The DUF2000 domain-containing protein from Streptosporangiales poses a problem of mixed chemistry. The site considered here centres on a helix bearing small nonpolar side chains, bordered by acidic residues and a few arginines. A binder must cover the nonpolar surface while leaving the surrounding charges either paired or exposed to water. The starting design is a helical minibinder of 85 residues that meets the site with its first two helices.

Target sequence: MSVATLPDWARSLDPTPELPTRRSPVKWVILVDRNLPAGLQVNAAACLGAAMGRGVPGLVGAGGADASGDDHPGLPWLGCTVLAATGPVLGALREEARAEPELVVTDMADVAQRVRVYADYLAELARTDGADLNYLALGIAGPRAAVDRLTGRFPLLR

Starting binder sequence: SEARARKALRAIRRIYERLIRQLRAAEPGSPEAEKIKDDMAELVLYAAGVAGQPPPEGAEGVAEFAMRYVGLSRDNAETLARALQ

All structures and outcomes described here are computed predictions rather than measurements. Mutations always refer to the binder, and each variant is compared with the parent, the best design up to that point.

## Variant 1: R18Q

The R18Q variant's predicted affinity for the target decreases sharply. In helix 1 of the binder, Arg18 lies against target Asp132 and hydrogen bonds to Asn134, whereas glutamine makes only a hydrogen bond to Asp132. A long, positive side chain probably suits this acidic loop better.

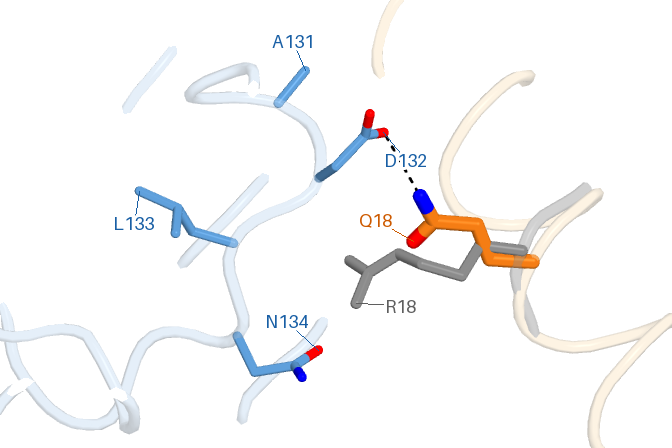
R18Q near target Asp132 and Asn134, with the old side chain in gray, the new one in orange and target residues in blue. Each close-up shows one of several predicted models, with close polar atoms joined by dashes; the text counts only contacts that most of the models share.

## Variant 2: K35H

It would seem that K35H leaves predicted affinity lower. Binder Lys35, in helix 2, only grazes target Asn35, and histidine has no lasting contact. So small a difference does not readily explain the loss.

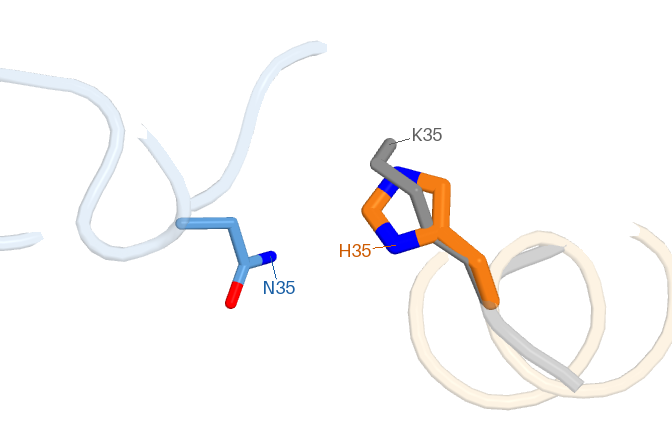
K35H beside target Asn35.

## Variant 3: L43H

In the presence of L43H, modelled binding appears greatly diminished. Binder Leu43, in helix 2, rests on target Pro88 and Val89, while the histidine variant cannot be placed reliably. A polar ring is plausibly a poor match for this hydrocarbon surface.

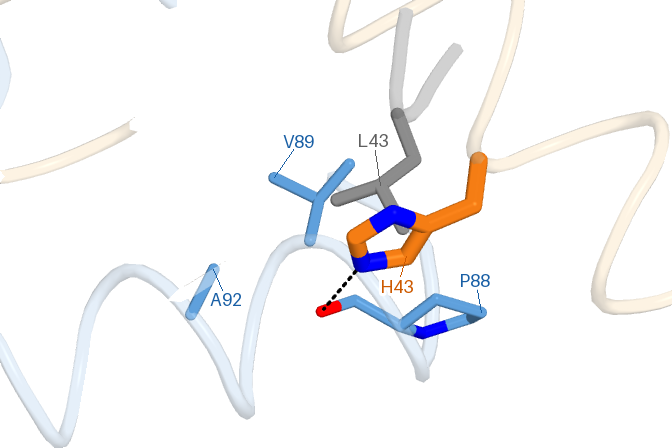
L43H with target Pro88, Val89 and Ala92.

## Variant 4: Y46F

Due to Y46F, the predicted interaction is severely undermined. Binder Tyr46, in helix 2, nestles among target Val89, Ala92, Leu93, Arg153 and Phe154 and hydrogen bonds to Glu96. The variant yields no dependable bound structure. Because phenylalanine lacks only the hydroxyl, that hydrogen bond is likely to be important.

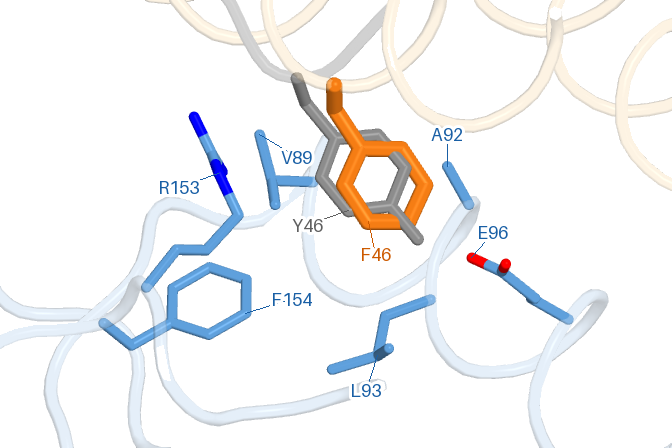
Y46F among target Val89, Leu93, Glu96, Arg153 and Phe154.

## Variant 5: I15V and R18H

Applied together, I15V and R18H are predicted to be highly detrimental to binding. In the parent's helix 1, Ile15 covers target Pro88, Gly91 and Ala92, and Arg18 reaches target Asp132 and Asn134. Both replacements are shorter, but the variant's placement is uncertain and their effects cannot be separated.

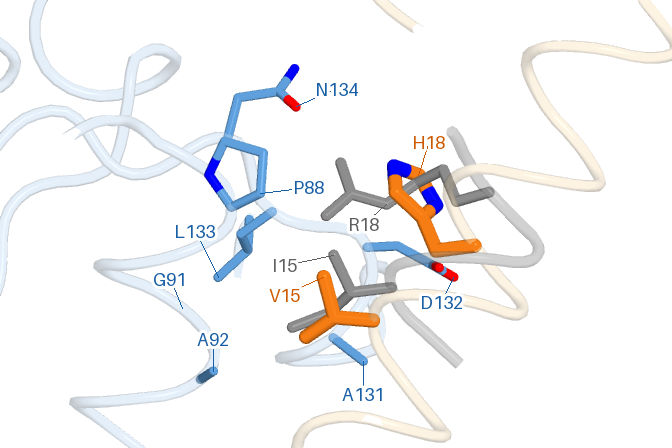
I15V and R18H with target Pro88, Ala92, Asp132 and Asn134.

## Variant 6: R4T

The takeaway for R4T is that predicted binding deteriorates steeply. Binder Arg4, early in helix 1, forms a salt bridge with target Glu100 despite lying near the like charge of target Arg149. Threonine instead touches target Glu96 and Ala99, and binder Arg18 no longer rests against target Asp132. This distant change may reflect a shift of the helix. The starting design remains the parent.

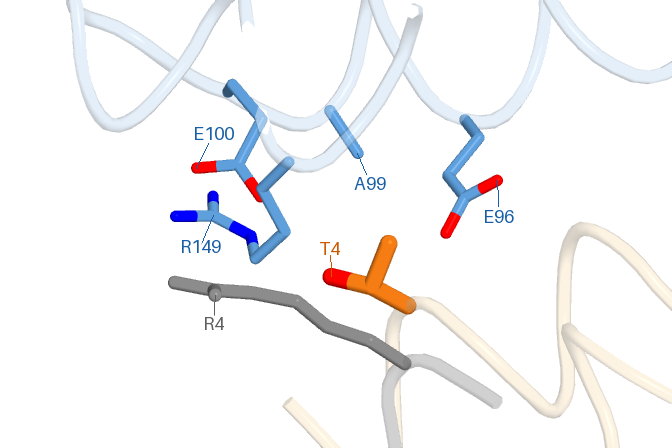
R4T with target Glu96, Ala99, Glu100 and Arg149.

## Variant 7: A11F

The A11F variant's computed affinity increases. Binder Ala11, in helix 1, touches only target Glu95, while phenylalanine also reaches Gly130 and Ala131. The ring presumably fills space over these small residues. Binder Ile15 also gains contact with target Ala131, and binder Arg21 forms a salt bridge with target Asp132. This variant becomes the parent.

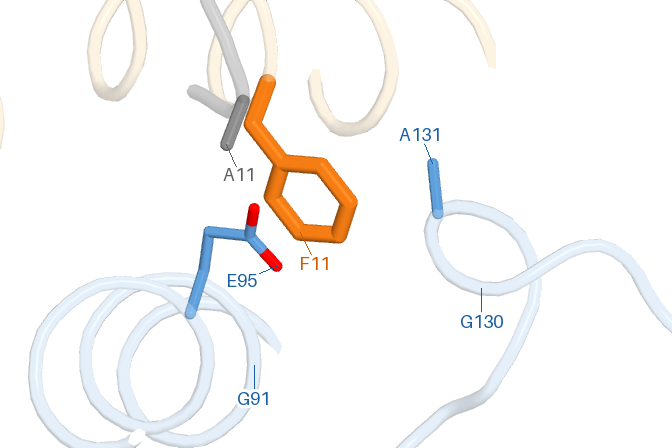
A11F with target Glu95, Gly130 and Ala131.

## Variant 8: R14L and E42F

R14L and E42F seem to leave predicted affinity about where it was. In helix 1, Leu14 keeps arginine's contact with target Ala131 but loses the salt bridge to Asp129. In helix 2, Phe42 lies against target Arg34 and Thr86 as glutamate does, without pairing with the charge of Arg34. Nonpolar contact may offset the lost ion pairs. Neither mutation is kept.

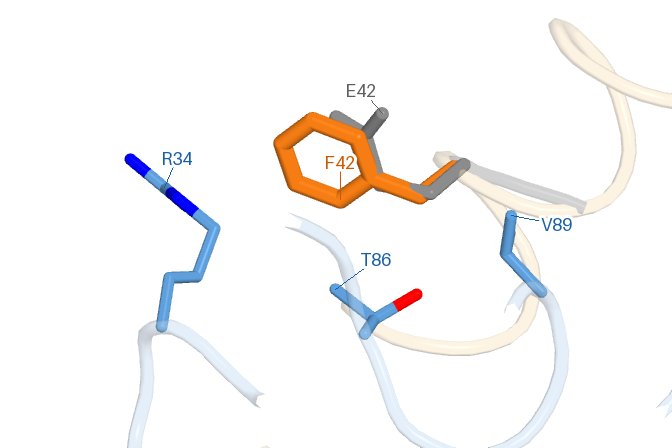
E42F with target Arg34, Thr86 and Val89.

## Variant 9: R4P and D39E

In the presence of R4P and D39E, modelled binding appears essentially unaffected. Binder Pro4 gives up the salt bridge to target Glu100 and finds no stable partner. In helix 2, Glu39 retains aspartate's contact with target Pro88 and adds Thr86, though it approaches the negative charge of target Asp33.

Nearby, binder Asp38 gains a hydrogen bond to target Asn35, and binder Glu42 trades packing against target Arg34 for contact with Ala85 and a hydrogen bond to the Thr86 backbone. Gains and losses may cancel, or the Glu100 bridge may be dispensable. The parent is unchanged.

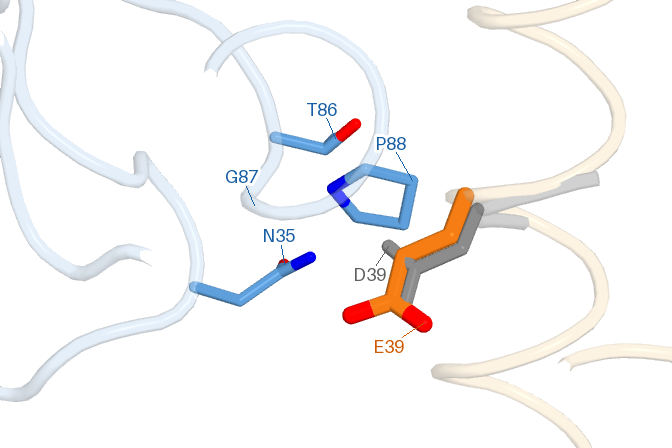
D39E with target Asn35, Thr86 and Pro88.

## Variant 10: A8L and D39E

Applied to this binder, A8L and D39E are predicted to be beneficial for binding. In helix 1, Ala8 touches target Glu96, and leucine spans both Glu95 and Glu96, probably along their methylene groups. Binder Glu39 and Glu42 change contacts as in variant 9, while binder Arg4 gains contact with target Ala99. Broader coverage by both helices could explain the gain, but neither mutation is tested alone. Both join A11F in the new parent.

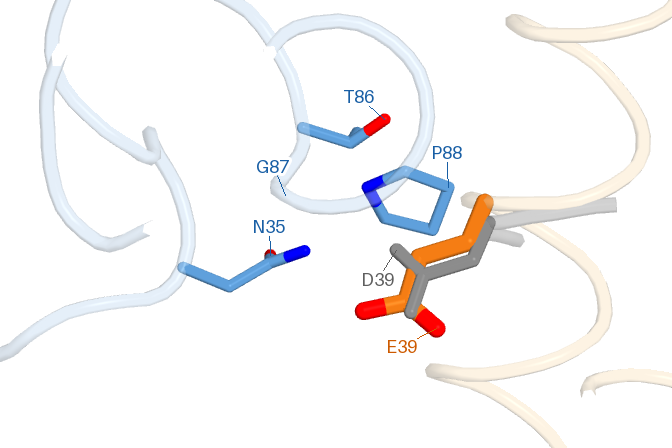
D39E beside target Thr86, Gly87 and Pro88.

## Variant 11: R4W and E42V

For R4W with E42V, the takeaway is that computed binding deteriorates. Binder Trp4 spreads over target Glu95, Glu96 and Ala99 but cannot form the salt bridge to Glu100. Binder Val42 still touches target Thr86 and Val89, yet loses the Arg34 salt bridge, the Ala85 contact and the hydrogen bonds to Thr86. Binder Glu39 also parts from target Thr86. Lost polar interactions at either mutated position could be responsible.

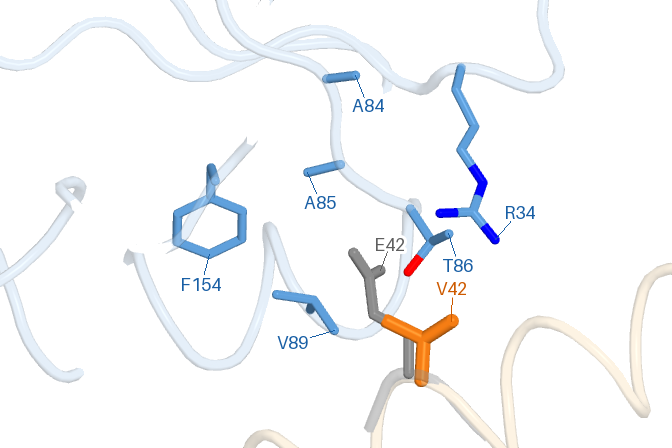
E42V with target Arg34, Ala85, Thr86 and Val89.

## Variant 12: L19M

The L19M variant's predicted affinity is maintained. Leucine and methionine both meet target Pro88 from helix 1, suggesting that either nonpolar chain suffices. Binder Arg4 gains a hydrogen bond to the backbone of target Ala99 without evident benefit, and the parent is retained.

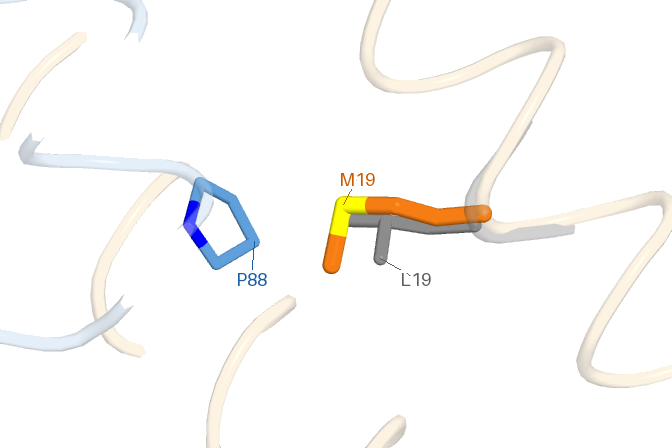
L19M beside target Pro88.

## Variant 13: R14Q and L45V

It would seem that R14Q and L45V leave expected affinity much as it was. Binder Gln14 stays against target Ala131 without the salt bridge to Asp129. In helix 2, Leu45 has no persistent target contact, and valine merely brushes target Arg153. Neither mutation is carried forward.

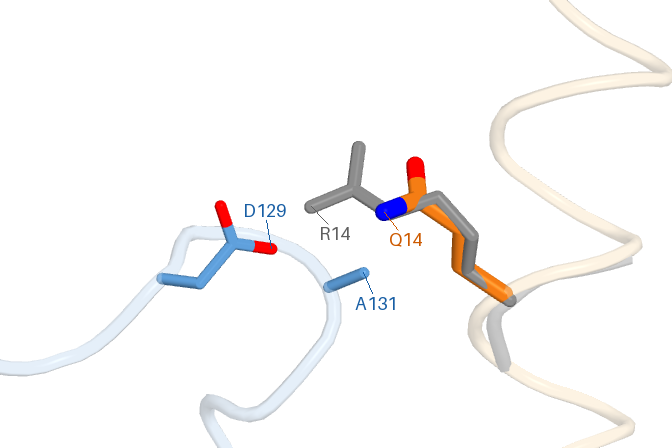
R14Q with target Asp129 and Ala131.

## Variant 14: L45I

With L45I present, modelled binding appears unaffected. Neither isomer engages the target steadily, which probably explains the tolerance, and the parent keeps Leu45.

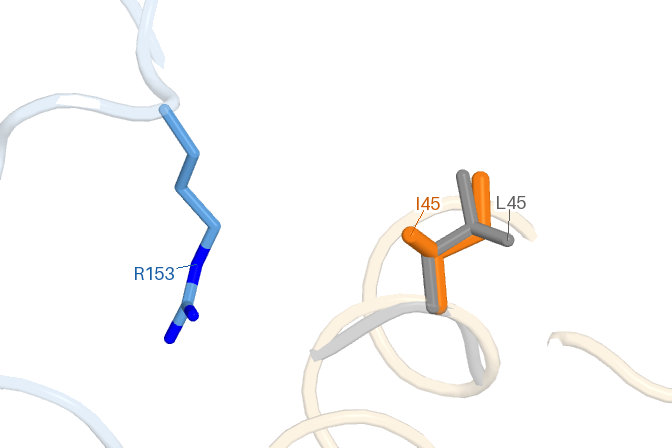
L45I near target Arg153.

## Variant 15: L8Y and E42L

Due to L8Y and E42L, the predicted interaction is undermined. Binder Tyr8 contacts target Glu95 and Glu96 just as leucine does. Binder Leu42 touches only target Thr86, losing glutamate's hydrogen bonds there, its salt bridge to Arg34 and its contacts with Ala85 and Val89. Binder Arg4 also leaves target Ala99. Leucine and valine at position 42 both miss target Arg34, which phenylalanine reaches. That may matter, although each comes with a second mutation.

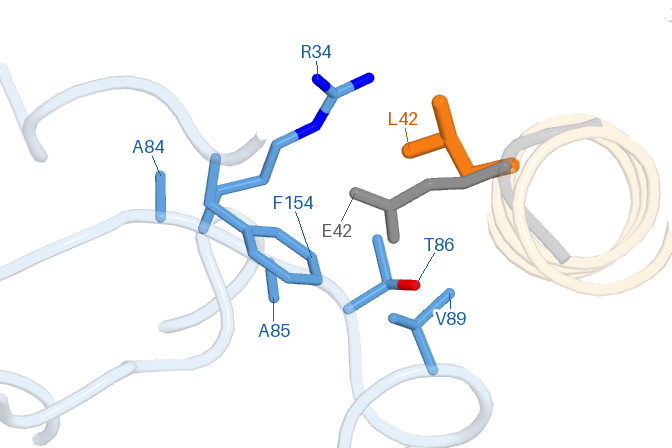
E42L with target Arg34, Ala85, Thr86 and Val89.

## Variant 16: R14K and E64A

Applied to this binder, R14K and E64A are predicted to be neutral for binding. Binder Lys14 preserves the positive charge and the contact with target Ala131, but not the bridge to Asp129, which again looks dispensable. Position 64, in helix 3, has no regular target contact before or after. The parent stands.

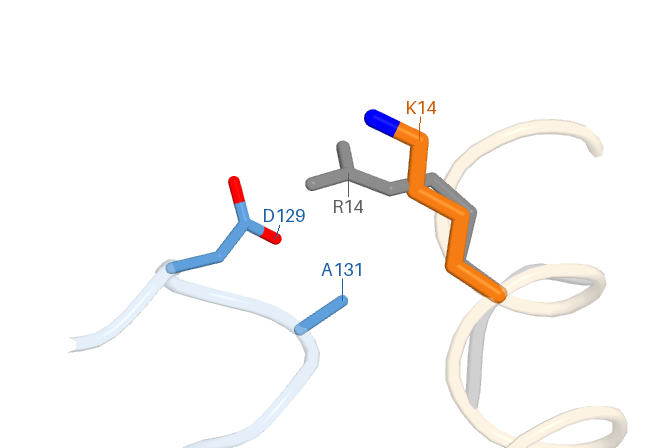
R14K with target Asp129 and Ala131.

## Variant 17: I12L and L43F

The takeaway for I12L with L43F is that predicted binding deteriorates greatly. In helix 1, Leu12 touches target Ala92 as isoleucine does. Binder Phe43 keeps target Pro88 and Val89 and extends to Ala92. Meanwhile, binder Tyr46 loses target Phe154, and binder Arg18 exchanges its contact with target Asp132 for a hydrogen bond to Asn134. Altered shape around Ala92 may unsettle both helices, though either mutation could be the cause.

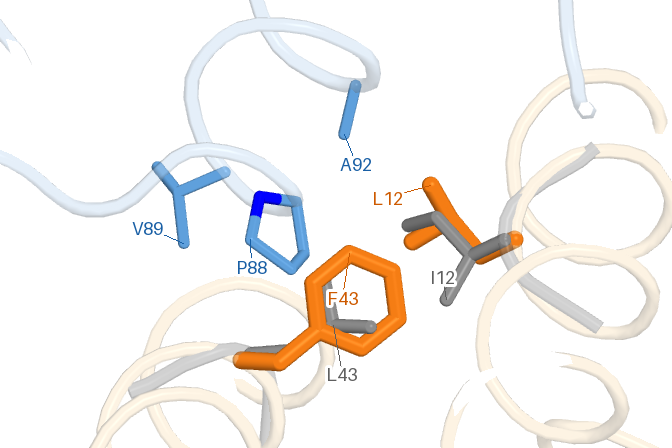
I12L and L43F with target Pro88, Val89 and Ala92.

## Variant 18: L80F

With L80F, the predicted strength of the interaction is undisturbed. Neither residue at this helix 4 position makes sustained contact with the target. Binder Leu43 loses contact with target Pro88 at no apparent cost, and the mutation is not kept.

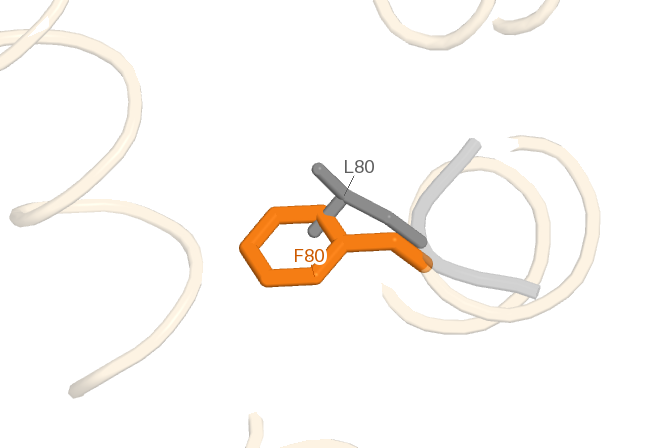
L80F, with no target residue close enough to be drawn.

## The final design and what the target favors

Variant 10, carrying A8L, A11F and D39E, is the best design overall. It is predicted to bind far better than the starting design, and its interface is modelled with confidence.

Final binder sequence: SEARARKLLRFIRRIYERLIRQLRAAEPGSPEAEKIKDEMAELVLYAAGVAGQPPPEGAEGVAEFAMRYVGLSRDNAETLARALQ

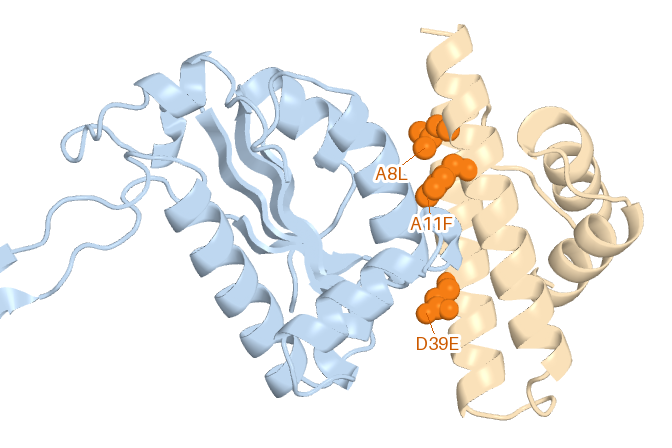
The whole final complex, with the target in pale blue, the binder in pale orange and the side chains changed by A8L, A11F and D39E as orange spheres.

The predictions favor a closely fitted nonpolar centre, with binder Ile12, Ile15, Leu19 and Leu43 covering target Pro88, Val89 and Ala92. Beside it, position 46 calls for tyrosine, whose hydroxyl can reach target Glu96. Along helix 1, they favor phenylalanine at 11 against target Gly130 and Ala131, arginine at 18 against target Asp132, and arginine over threonine at 4. Leucine at 8 and glutamate at 39 are favored as a pair. Glutamate is the best supported choice at 42, where it engages target Arg34 and Thr86, although phenylalanine is tolerated in one combination. Binder positions 14, 19, 45, 64 and 80 accept the substitutions tried.

The predictions argue against removing the Tyr46 hydroxyl, shortening Arg18, or placing histidine at binder position 35 or 43. On the less direct evidence of paired mutations, they also disfavor valine or leucine at 42 and reshaping the nonpolar centre at 12 and 43.